Antibody Fv design against a holo-[acyl-carrier-protein] synthase

Target, from unclassified Gammaproteobacteria: MVIKGVGIDLVENKRIKRLYDTYGLKFASKILGTAELNEFNKSNDKIGYLSKRFASKEALSKAIGIGLYREGLSPKLIEITHNDNGKPYFKENAILKNVMKKYLVNSFSLSISDTSDYSTAVVISE

Starting Fv: VH: EVQLVESGGGLVQPGGSLRLSCAASGFTFIESWMHWVRQAPGKGLEWVGAINTKYGGTNYADSVKGRFTISADTSKNTAYLQMNSLRAEDTAVYYCARSIYLPIGFGLDYWGQGTLVTVSS VL: DIQMTQSPSSLSASVGDRVTITCRASQVIDDDLAWYQQKPGKAPKLLIYAADTLESGVPSRFSGSGSGTDFTLTISSLQPEDFATYYCQQVYSDLWTFGQGTKVEIK

Backbone model:
């Protein structure tokens, strides 16, 4: 009902490609949780998958008002999944629920967009 | 080539203040976390804190929290350590070091040469 | 805070020896562990990241293993330039911590 915050992030896909080319699955596993990593391994667009997931998780941290790698908000511990219609949402695991309780956040809305060069995400916290 | 150059070390009295600088080159500064690590004479390494250069978020070891402030100036590719209320136990060589921003969990791949801070009457 | 305990604190070895250093975390840190080498008067140098991956330019006689809480650095055939102090570091949490160090000395 009341917007608590808005977070936006823009990620250059070439930067993600550079990191993935250097570190491989070890890099992917720092961004992705277990379920996401399984989807990633099957994806035809691995760089796009990583870029959109990272931008989404960065935007989440901004919508709460803290940064990633603070308060337990590491990217691999924040999983994104989809409903039956394919709409993305954040899985509310114990870590995310604890942060939501502390910062009085009831829900999130997530939107993702990309081009060949960039991926962006917007998160609204309520 | 990556270079990190610390400066600003010296002798300071207990209760005093000192600001260290870490000038960085050879990499995209906003794609990094910048860290401070100290080593007291004859002792091991102690992580002091870090700053996310893109967003400005900081983390500090409990031993320095409230007394030390890490900042960065992206226009100068420089990180700073402001040390206040200095104590004898803060005497150490202070290193700056880099970790990649994404993902932070790979460690400190580049280090400066260190600058000595001595806190003594 | 996550405590990192190295063993042994020091050791003496001869050139050609196999050297093993261990590091134990007080809680699970997955593979978020780095190893550093430091020679007297020098800055530390990253040897291994992600528990088992050699940093570029590090000789293949160095290897790392482990995950979870128990980690090992191995030097398969010690060379004269390997006499140094070695540190492990957890990079799992937002508060990074080093082990106390292991000094490797010539016998």
């Amino acid at each position: 009902m009341v917007i608590k915050g808005v977070g936006i992030d823009l990620v250059e896909n070439k930067r993600i490609k550079r990191l993935y080319d250097t570190y491989g699955l070890k890099f992917a596993s720092k961004i992705l949780g277990t379920a996401e990593l399984n989807e990633f391994n099957k994806s035809n667009d691995k760089i796009g998958y990583l870029s959109k997931r990272f931008a989404s998780k960065e935007a989440l941290s901004k919508a709460i008002g803290i940064g990633l790698y603070r308060e337990g908000l590491s990217p691999k511990l924040i999983e994104i999944t989809h409903n039956d219609n394919g709409k993305p949402y954040f899985k509310e695991n114990a870590i995310l629920k604890n942060v939501m309780k502390k910062y009085l956040v009831n829900s999130f809305s997530l939107s993702i967009s990309d081009t060949s060069d960039y991926s962006t995400a917007v998160v609204i916290s309520e | 080539e990556v270079q990190l150059v610390e400066s600003g070390g010296g002798l300071v009295q207990p209760g005093g203040s000192l600001r260290l600088s870490c000038a960085a080159s050879g990499f995209t500064f906003i794609e990094s976390w910048m860290h401070w690590v100290r080593q007291a004479p004859g002792k091991g390494l102690e992580w002091v804190g870090a700053i996310n250069t893109k967003y400005g978020g900081t983390n500090y070891a409990d031993s320095v929290k409230g007394r030390f402030t890490i900042s960065a100036d992206t226009s100068k590719n420089t990180a700073y350590l402001q040390m206040n209320s200095l104590r004898a136990e803060d005497t150490a060589v202070y290193y700056c070091a880099r970790s990649i921003y994404l993902p932070i969990g790979f460690g400190l791949d580049y280090w400066g040469q260190g600058t000595l801070v001595t806190v003594s009457s | 805070d996550i405590q990192m305990t190295q063993s042994p604190s020091s050791l003496s070895a001869s050139v050609g020896d196999r050297v093993t250093i261990t590091c134990r975390a007080s809680q699970v840190i997955d593979d978020d562990l780095a190893w550093y080498q430091q020679k007297p008067g020098k800055a530390p140098k990253l040897l291994i990241y992600a528990a088992d991956t050699l940093e570029s330019g590090v000789p293949s006689r160095f290897s790392g293993s482990g995950s979870g809480t128990d980690f090992t650095l191995t030097i398969s055939s010690l060379q004269p330039e390997d006499f140094a102090t070695y540190y492990c570091q957890q990079v799992y949490s937002d508060l990074w911590t080093f082990g106390q160090g292991t000094k490797v000395e010539i016998k």

The site is largely helical, with a basic patch (Arg15, Arg18), a hydrophobic surface (Leu19, Tyr23, Phe27, Ile31, Phe54), Glu58, a loop carrying Tyr69 and Arg70, and Lys26, Lys30 and Lys76. At the start, CDR-H3 covers much of the hydrophobic surface and light-chain aspartates meet those lysines. Binder residues are marked HC (heavy chain) or LC (light chain) and numbered sequentially along each chain; unmarked residues are the target's. All structures and effects on binding come from a prediction model, not from measurement.

HC E31Y replaces a CDR-H1 glutamate that forms salt bridges with Arg15 and Arg18 but lies near Glu12. Predicted binding is about the same, and the starting design remains the running best. The tyrosine packs against Arg15, and HC Lys54 pairs with Asp9, which may offset the lost bridges.

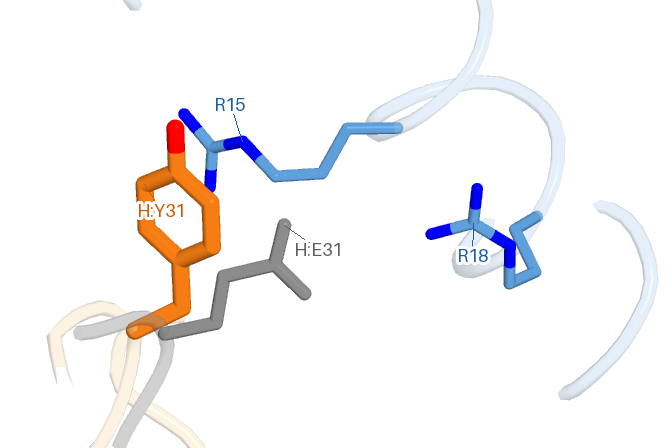
HC E31Y near Arg15 and Arg18, with the old side chain gray, the new one orange and target residues blue. Here and below, any dashes link polar atoms that lie close in one sampled model; the description keeps to bonds found in a majority of the models.

HC K54E/Y101K/I104L changes a CDR-H2 lysine close to Arg15, a CDR-H3 tyrosine that contacts Phe54 and hydrogen-bonds to Glu58, and a CDR-H3 isoleucine resting on Tyr69. The mutant scores above the starting design and becomes the running best. HC Leu104 adds a backbone hydrogen bond to Tyr69, HC Leu102 reaches Leu68 and Tyr69, and HC Pro103 reaches Ile31. HC Glu54 has no stable partner, and HC Lys101 now brings a positive charge near Arg15. A better-seated CDR-H3 is a plausible reason, though no single mutation can be credited.

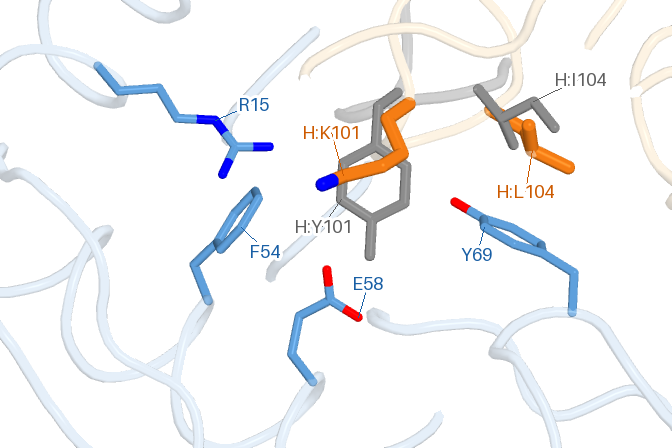
HC Y101K/I104L with Arg15, Phe54, Glu58 and Tyr69.

HC F106L with LC D30F/D52W alters the phenylalanine lying against Tyr23, Lys26, Phe27 and Lys30, plus aspartates paired with Lys76 and Lys26. Predicted binding is far weaker. The model cannot place the Fv with confidence, perhaps because aromatic packing and two charge pairs are removed together.

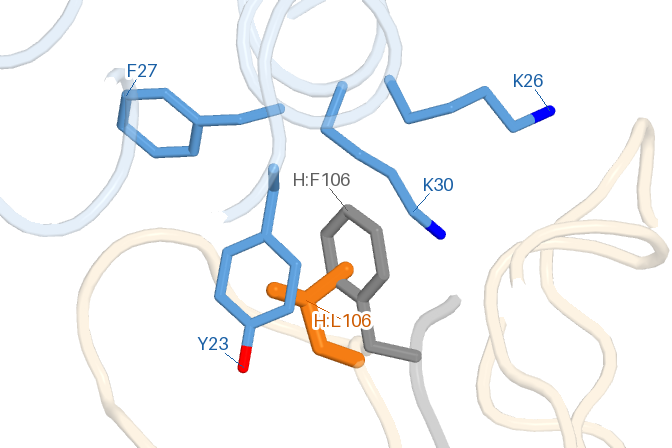
HC F106L with Tyr23, Lys26, Phe27 and Lys30.

LC D94E lengthens a CDR-L3 acid that pairs with Arg70. It scores level with the running best and is not kept. The glutamate retains the bridge and leans on Tyr69 and Arg70, so either acid seems to fit.

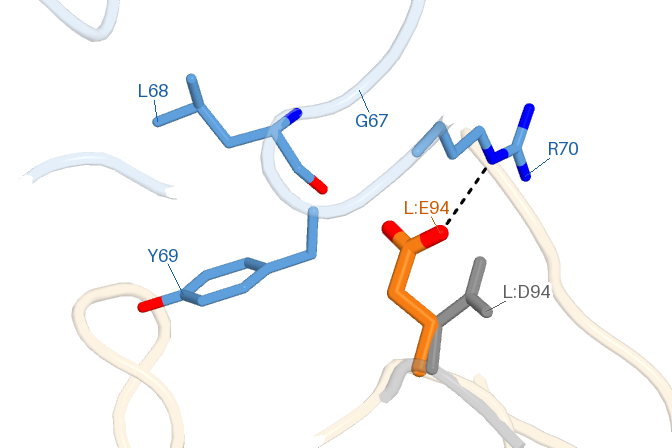
LC D94E beside Gly67, Leu68, Tyr69 and Arg70.

HC T53P/E54K changes two CDR-H2 residues without lasting target contacts. The mutant underperforms badly in silico. Neither new residue engages the target, so the contacts do not explain the drop. Proline may strain the loop, or the restored lysine may suit this basic site poorly.

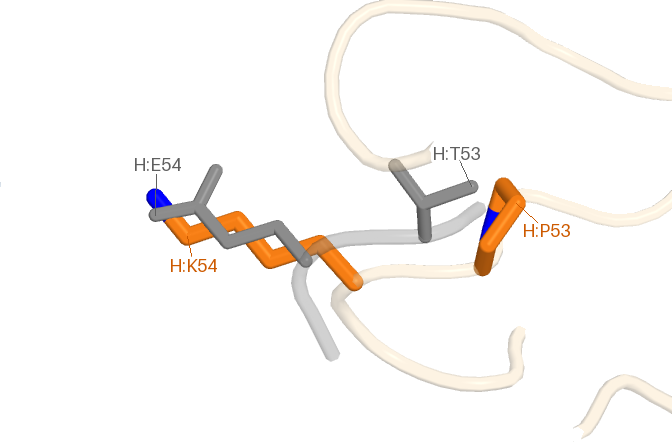
HC T53P/E54K, with no target residue close enough to draw.

LC D31E extends the CDR-L1 aspartate that bridges Lys26 and Lys30. It is predicted to diminish binding. The glutamate holds neither lysine, and although HC Lys101 pairs with Glu58, HC Leu102 and HC Pro103 lose some packing. With the charge unchanged, the position appears to need aspartate's shorter reach.

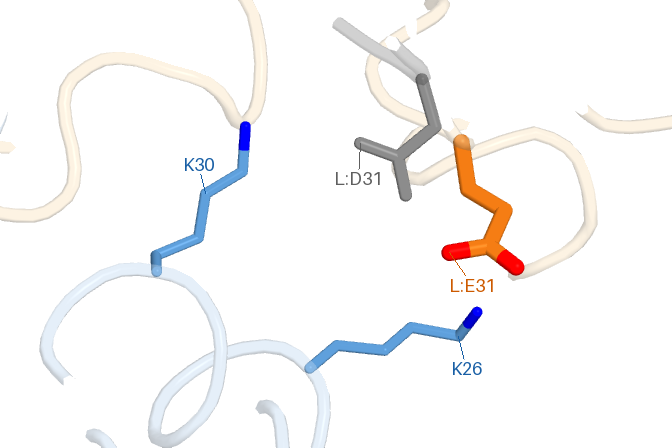
LC D31E with Lys26 and Lys30.

LC D31L/Y92M replaces the same aspartate and a CDR-L3 tyrosine that grazes Tyr69. This mutant scores far below the running best. No reliable binding arrangement emerges. Leucine cannot pair with the lysines, which fits a need for aspartate here, but the methionine may contribute.

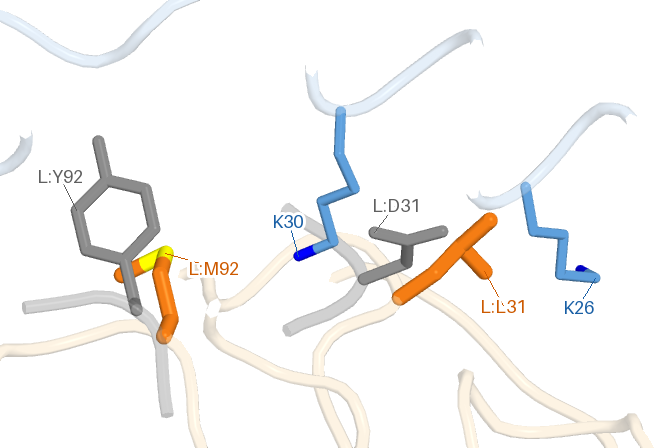
LC D31L/Y92M with Lys26 and Lys30.

HC G105Y/F106W with LC D94E enlarges a glycine that brushes Lys30, the phenylalanine spanning Tyr23, Lys26, Phe27 and Lys30, and the acid paired with Arg70. Predicted binding is weaker. HC Tyr105 reaches Tyr69, but HC Trp106 keeps only Lys30, LC Glu94 makes only glancing contacts, and HC Leu102 loses Glu58, Leu68 and Tyr69. The added bulk probably unseats CDR-H3.

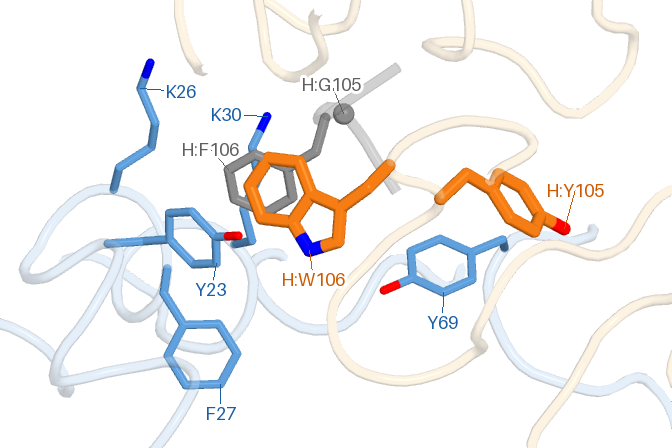
HC G105Y/F106W with Tyr23, Lys26, Phe27, Lys30 and Tyr69.

HC Y55V with LC S93N changes a CDR-H2 and a CDR-L3 residue, neither in steady contact in the running best. The pair is predicted to boost binding and is carried forward. HC Val55 only skims Lys62, LC Asn93 finds no partner, and HC Asn59 loses a hydrogen bond to Arg70. These contacts do not account for the gain.

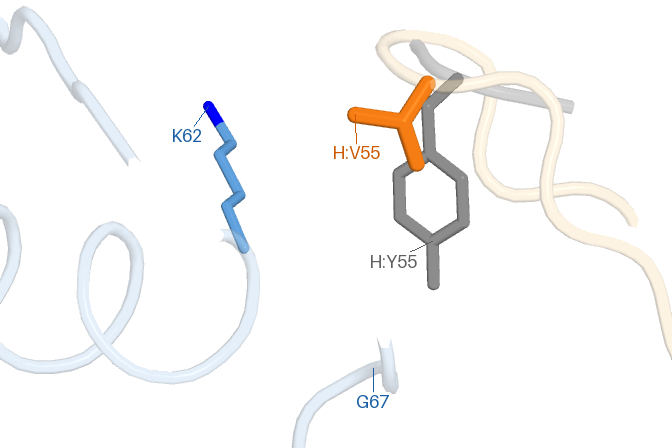
HC Y55V near Lys62 and Gly67.

HC T28S/L104N with LC Y49W alters a CDR-H1 threonine at the edge of Arg18, the leucine on Tyr69, and a framework tyrosine on Tyr23. The mutant scores far below the running best. HC Asn104 keeps both the backbone bond and contact with Tyr69, while LC Trp49 touches Tyr23 and Lys26 as HC Phe106 loses Lys26. The tryptophan may crowd that phenylalanine, and polar asparagine may be a poorer partner for the Tyr69 ring.

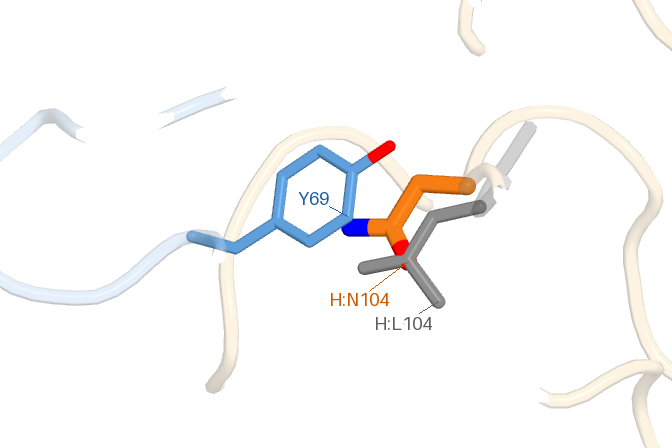
HC L104N against Tyr69.

LC V91D puts an acid in place of a CDR-L3 valine with no stable target contact. It outperforms the running best in silico and replaces it. The aspartate has no direct partner either, but the backbone of LC Ala50 gains a hydrogen bond to Lys26. The benefit may be indirect, through loop positioning or extra negative charge facing a lysine-rich surface.

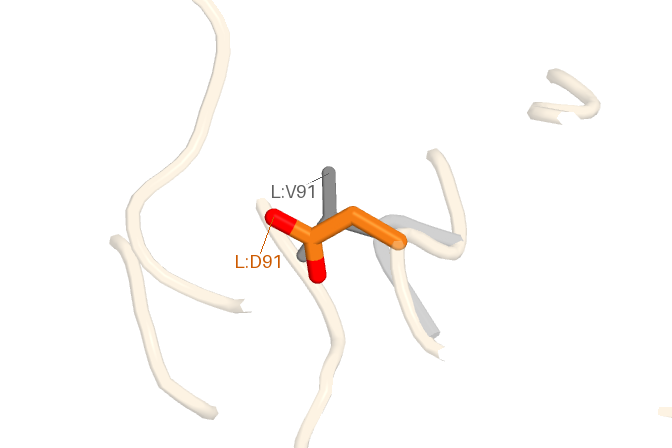
LC V91D, with no target residue within drawing range.

LC D32V removes the CDR-L1 aspartate paired with Lys30. Predicted binding falls sharply. The valine settles against Tyr69, LC Asp31 picks up Lys76, and HC Leu102 loses Ile31. The shifted contacts suggest that the bridge to Lys30 helps position the Fv and that nonpolar packing cannot replace it.

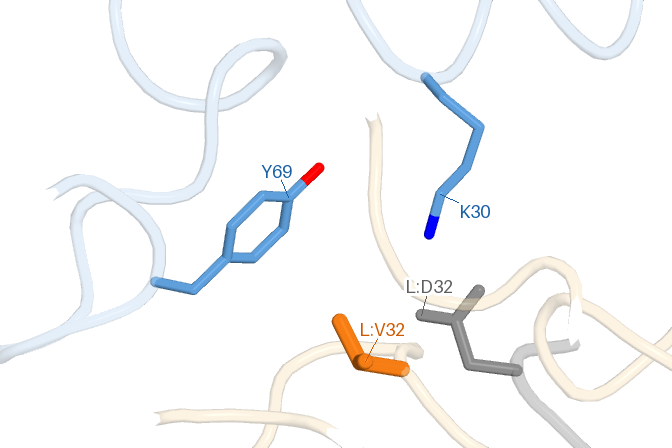
LC D32V with Lys30 and Tyr69.

HC K101Y/L104I with LC T53S restores two starting CDR-H3 residues and trims a CDR-L2 threonine that grazes Lys26. In the running best, HC Lys101 pairs with Glu58 despite nearby Arg15, and HC Leu104 packs and hydrogen-bonds with Tyr69. The mutant is predicted to diminish binding greatly. HC Tyr101 hydrogen-bonds to Arg15 and packs against it, Leu19 and Phe54, but the Glu58 bridge and the backbone bond to Tyr69 are gone. Since the serine's contact is unchanged, the CDR-H3 reversions are the likelier cause.

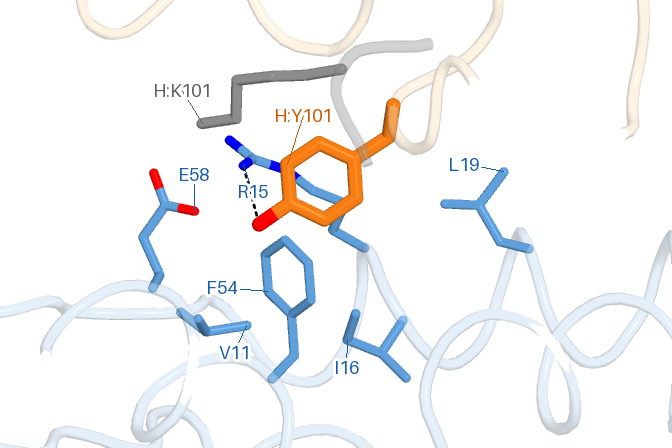
HC K101Y among Val11, Arg15, Ile16, Leu19, Phe54 and Glu58.

HC N52D/T53I with LC D94E changes two CDR-H2 residues that hold no steady contact and the aspartate that now just brushes Leu68, Tyr69 and Arg70. Predicted binding is stronger, and this becomes the running best. LC Glu94 packs against Tyr69 and HC Lys101 is no longer close to Arg15, though LC Ala50 loses its hydrogen bond. The new CDR-H2 residues remain without partners. LC D94E alone was neutral earlier, so the gain may depend on CDR-H2 or on the changed background.

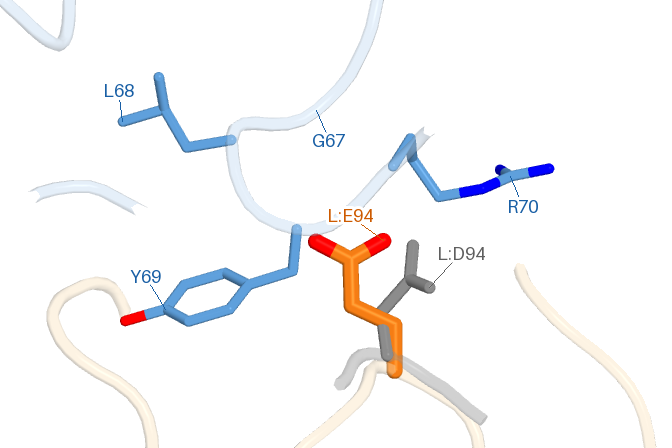
LC D94E alongside Gly67, Leu68, Tyr69 and Arg70.

HC L104F with LC D32Y puts aromatics in place of the leucine on Tyr69 and the aspartate paired with Lys30. The mutant underperforms in silico. HC Phe104 preserves the Tyr69 contacts, but LC Tyr32 only packs against Lys30, and LC Glu94 loses Tyr69. As with LC D32V, the missing salt bridge is a likely cause, although the phenylalanine may share the cost.

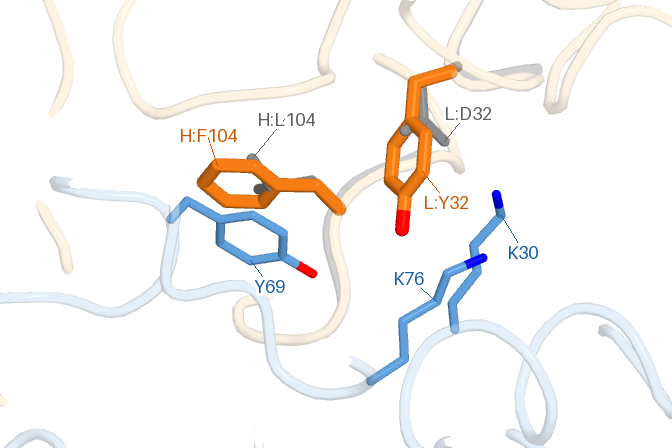
HC L104F and LC D32Y with Lys30, Tyr69 and Lys76.

The overall best carries HC N52D/T53I/K54E/Y55V/Y101K/I104L and LC V91D/S93N/D94E. Its predicted binding is far stronger than the starting design's, and its interface is modelled with confidence.

Final Fv: VH: EVQLVESGGGLVQPGGSLRLSCAASGFTFIESWMHWVRQAPGKGLEWVGAIDIEVGGTNYADSVKGRFTISADTSKNTAYLQMNSLRAEDTAVYYCARSIKLPLGFGLDYWGQGTLVTVSS VL: DIQMTQSPSSLSASVGDRVTITCRASQVIDDDLAWYQQKPGKAPKLLIYAADTLESGVPSRFSGSGSGTDFTLTISSLQPEDFATYYCQQDYNELWTFGQGTKVEIK

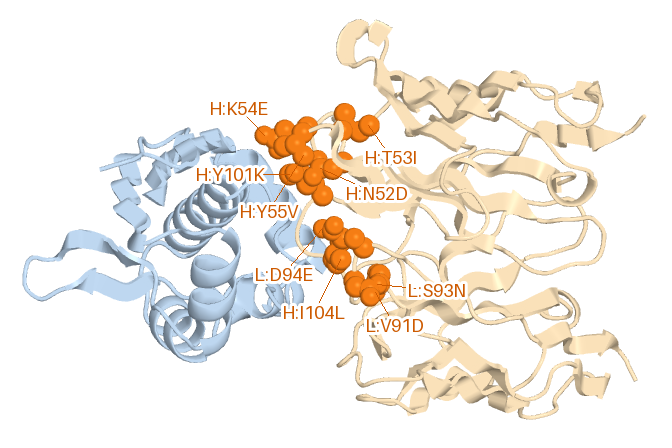
The final complex, with the target pale blue, the binder pale orange and side chains that differ from the start as orange spheres.

The predictions favor a hydrophobic CDR-H3 flanked by acids. HC Leu102 and HC Pro103 cover Phe27, Ile31, Phe54 and Leu68, HC Leu104 holds Tyr69 by packing and a backbone hydrogen bond, and HC Phe106 spans Tyr23, Lys26, Phe27 and Lys30. HC Lys101 supplies a positive partner for Glu58. The preferences at HC 101, 104 and 106 rest only on combined mutants.

The clearest preference is for aspartate at LC 31 and LC 32, facing Lys26 and Lys30. LC Asp30 and LC Asp52 add bridges to Lys76 and Lys26, HC Glu54 pairs with Lys62, and aspartate is favored at LC 91 without direct contact. HC 31 tolerates glutamate or tyrosine, and LC 94 either acid. The predictions argue against lengthening LC Asp31, trading the lysine-facing aspartates for uncharged side chains and, less certainly, adding bulk around HC Phe106 or combining proline and lysine at HC 53 and HC 54.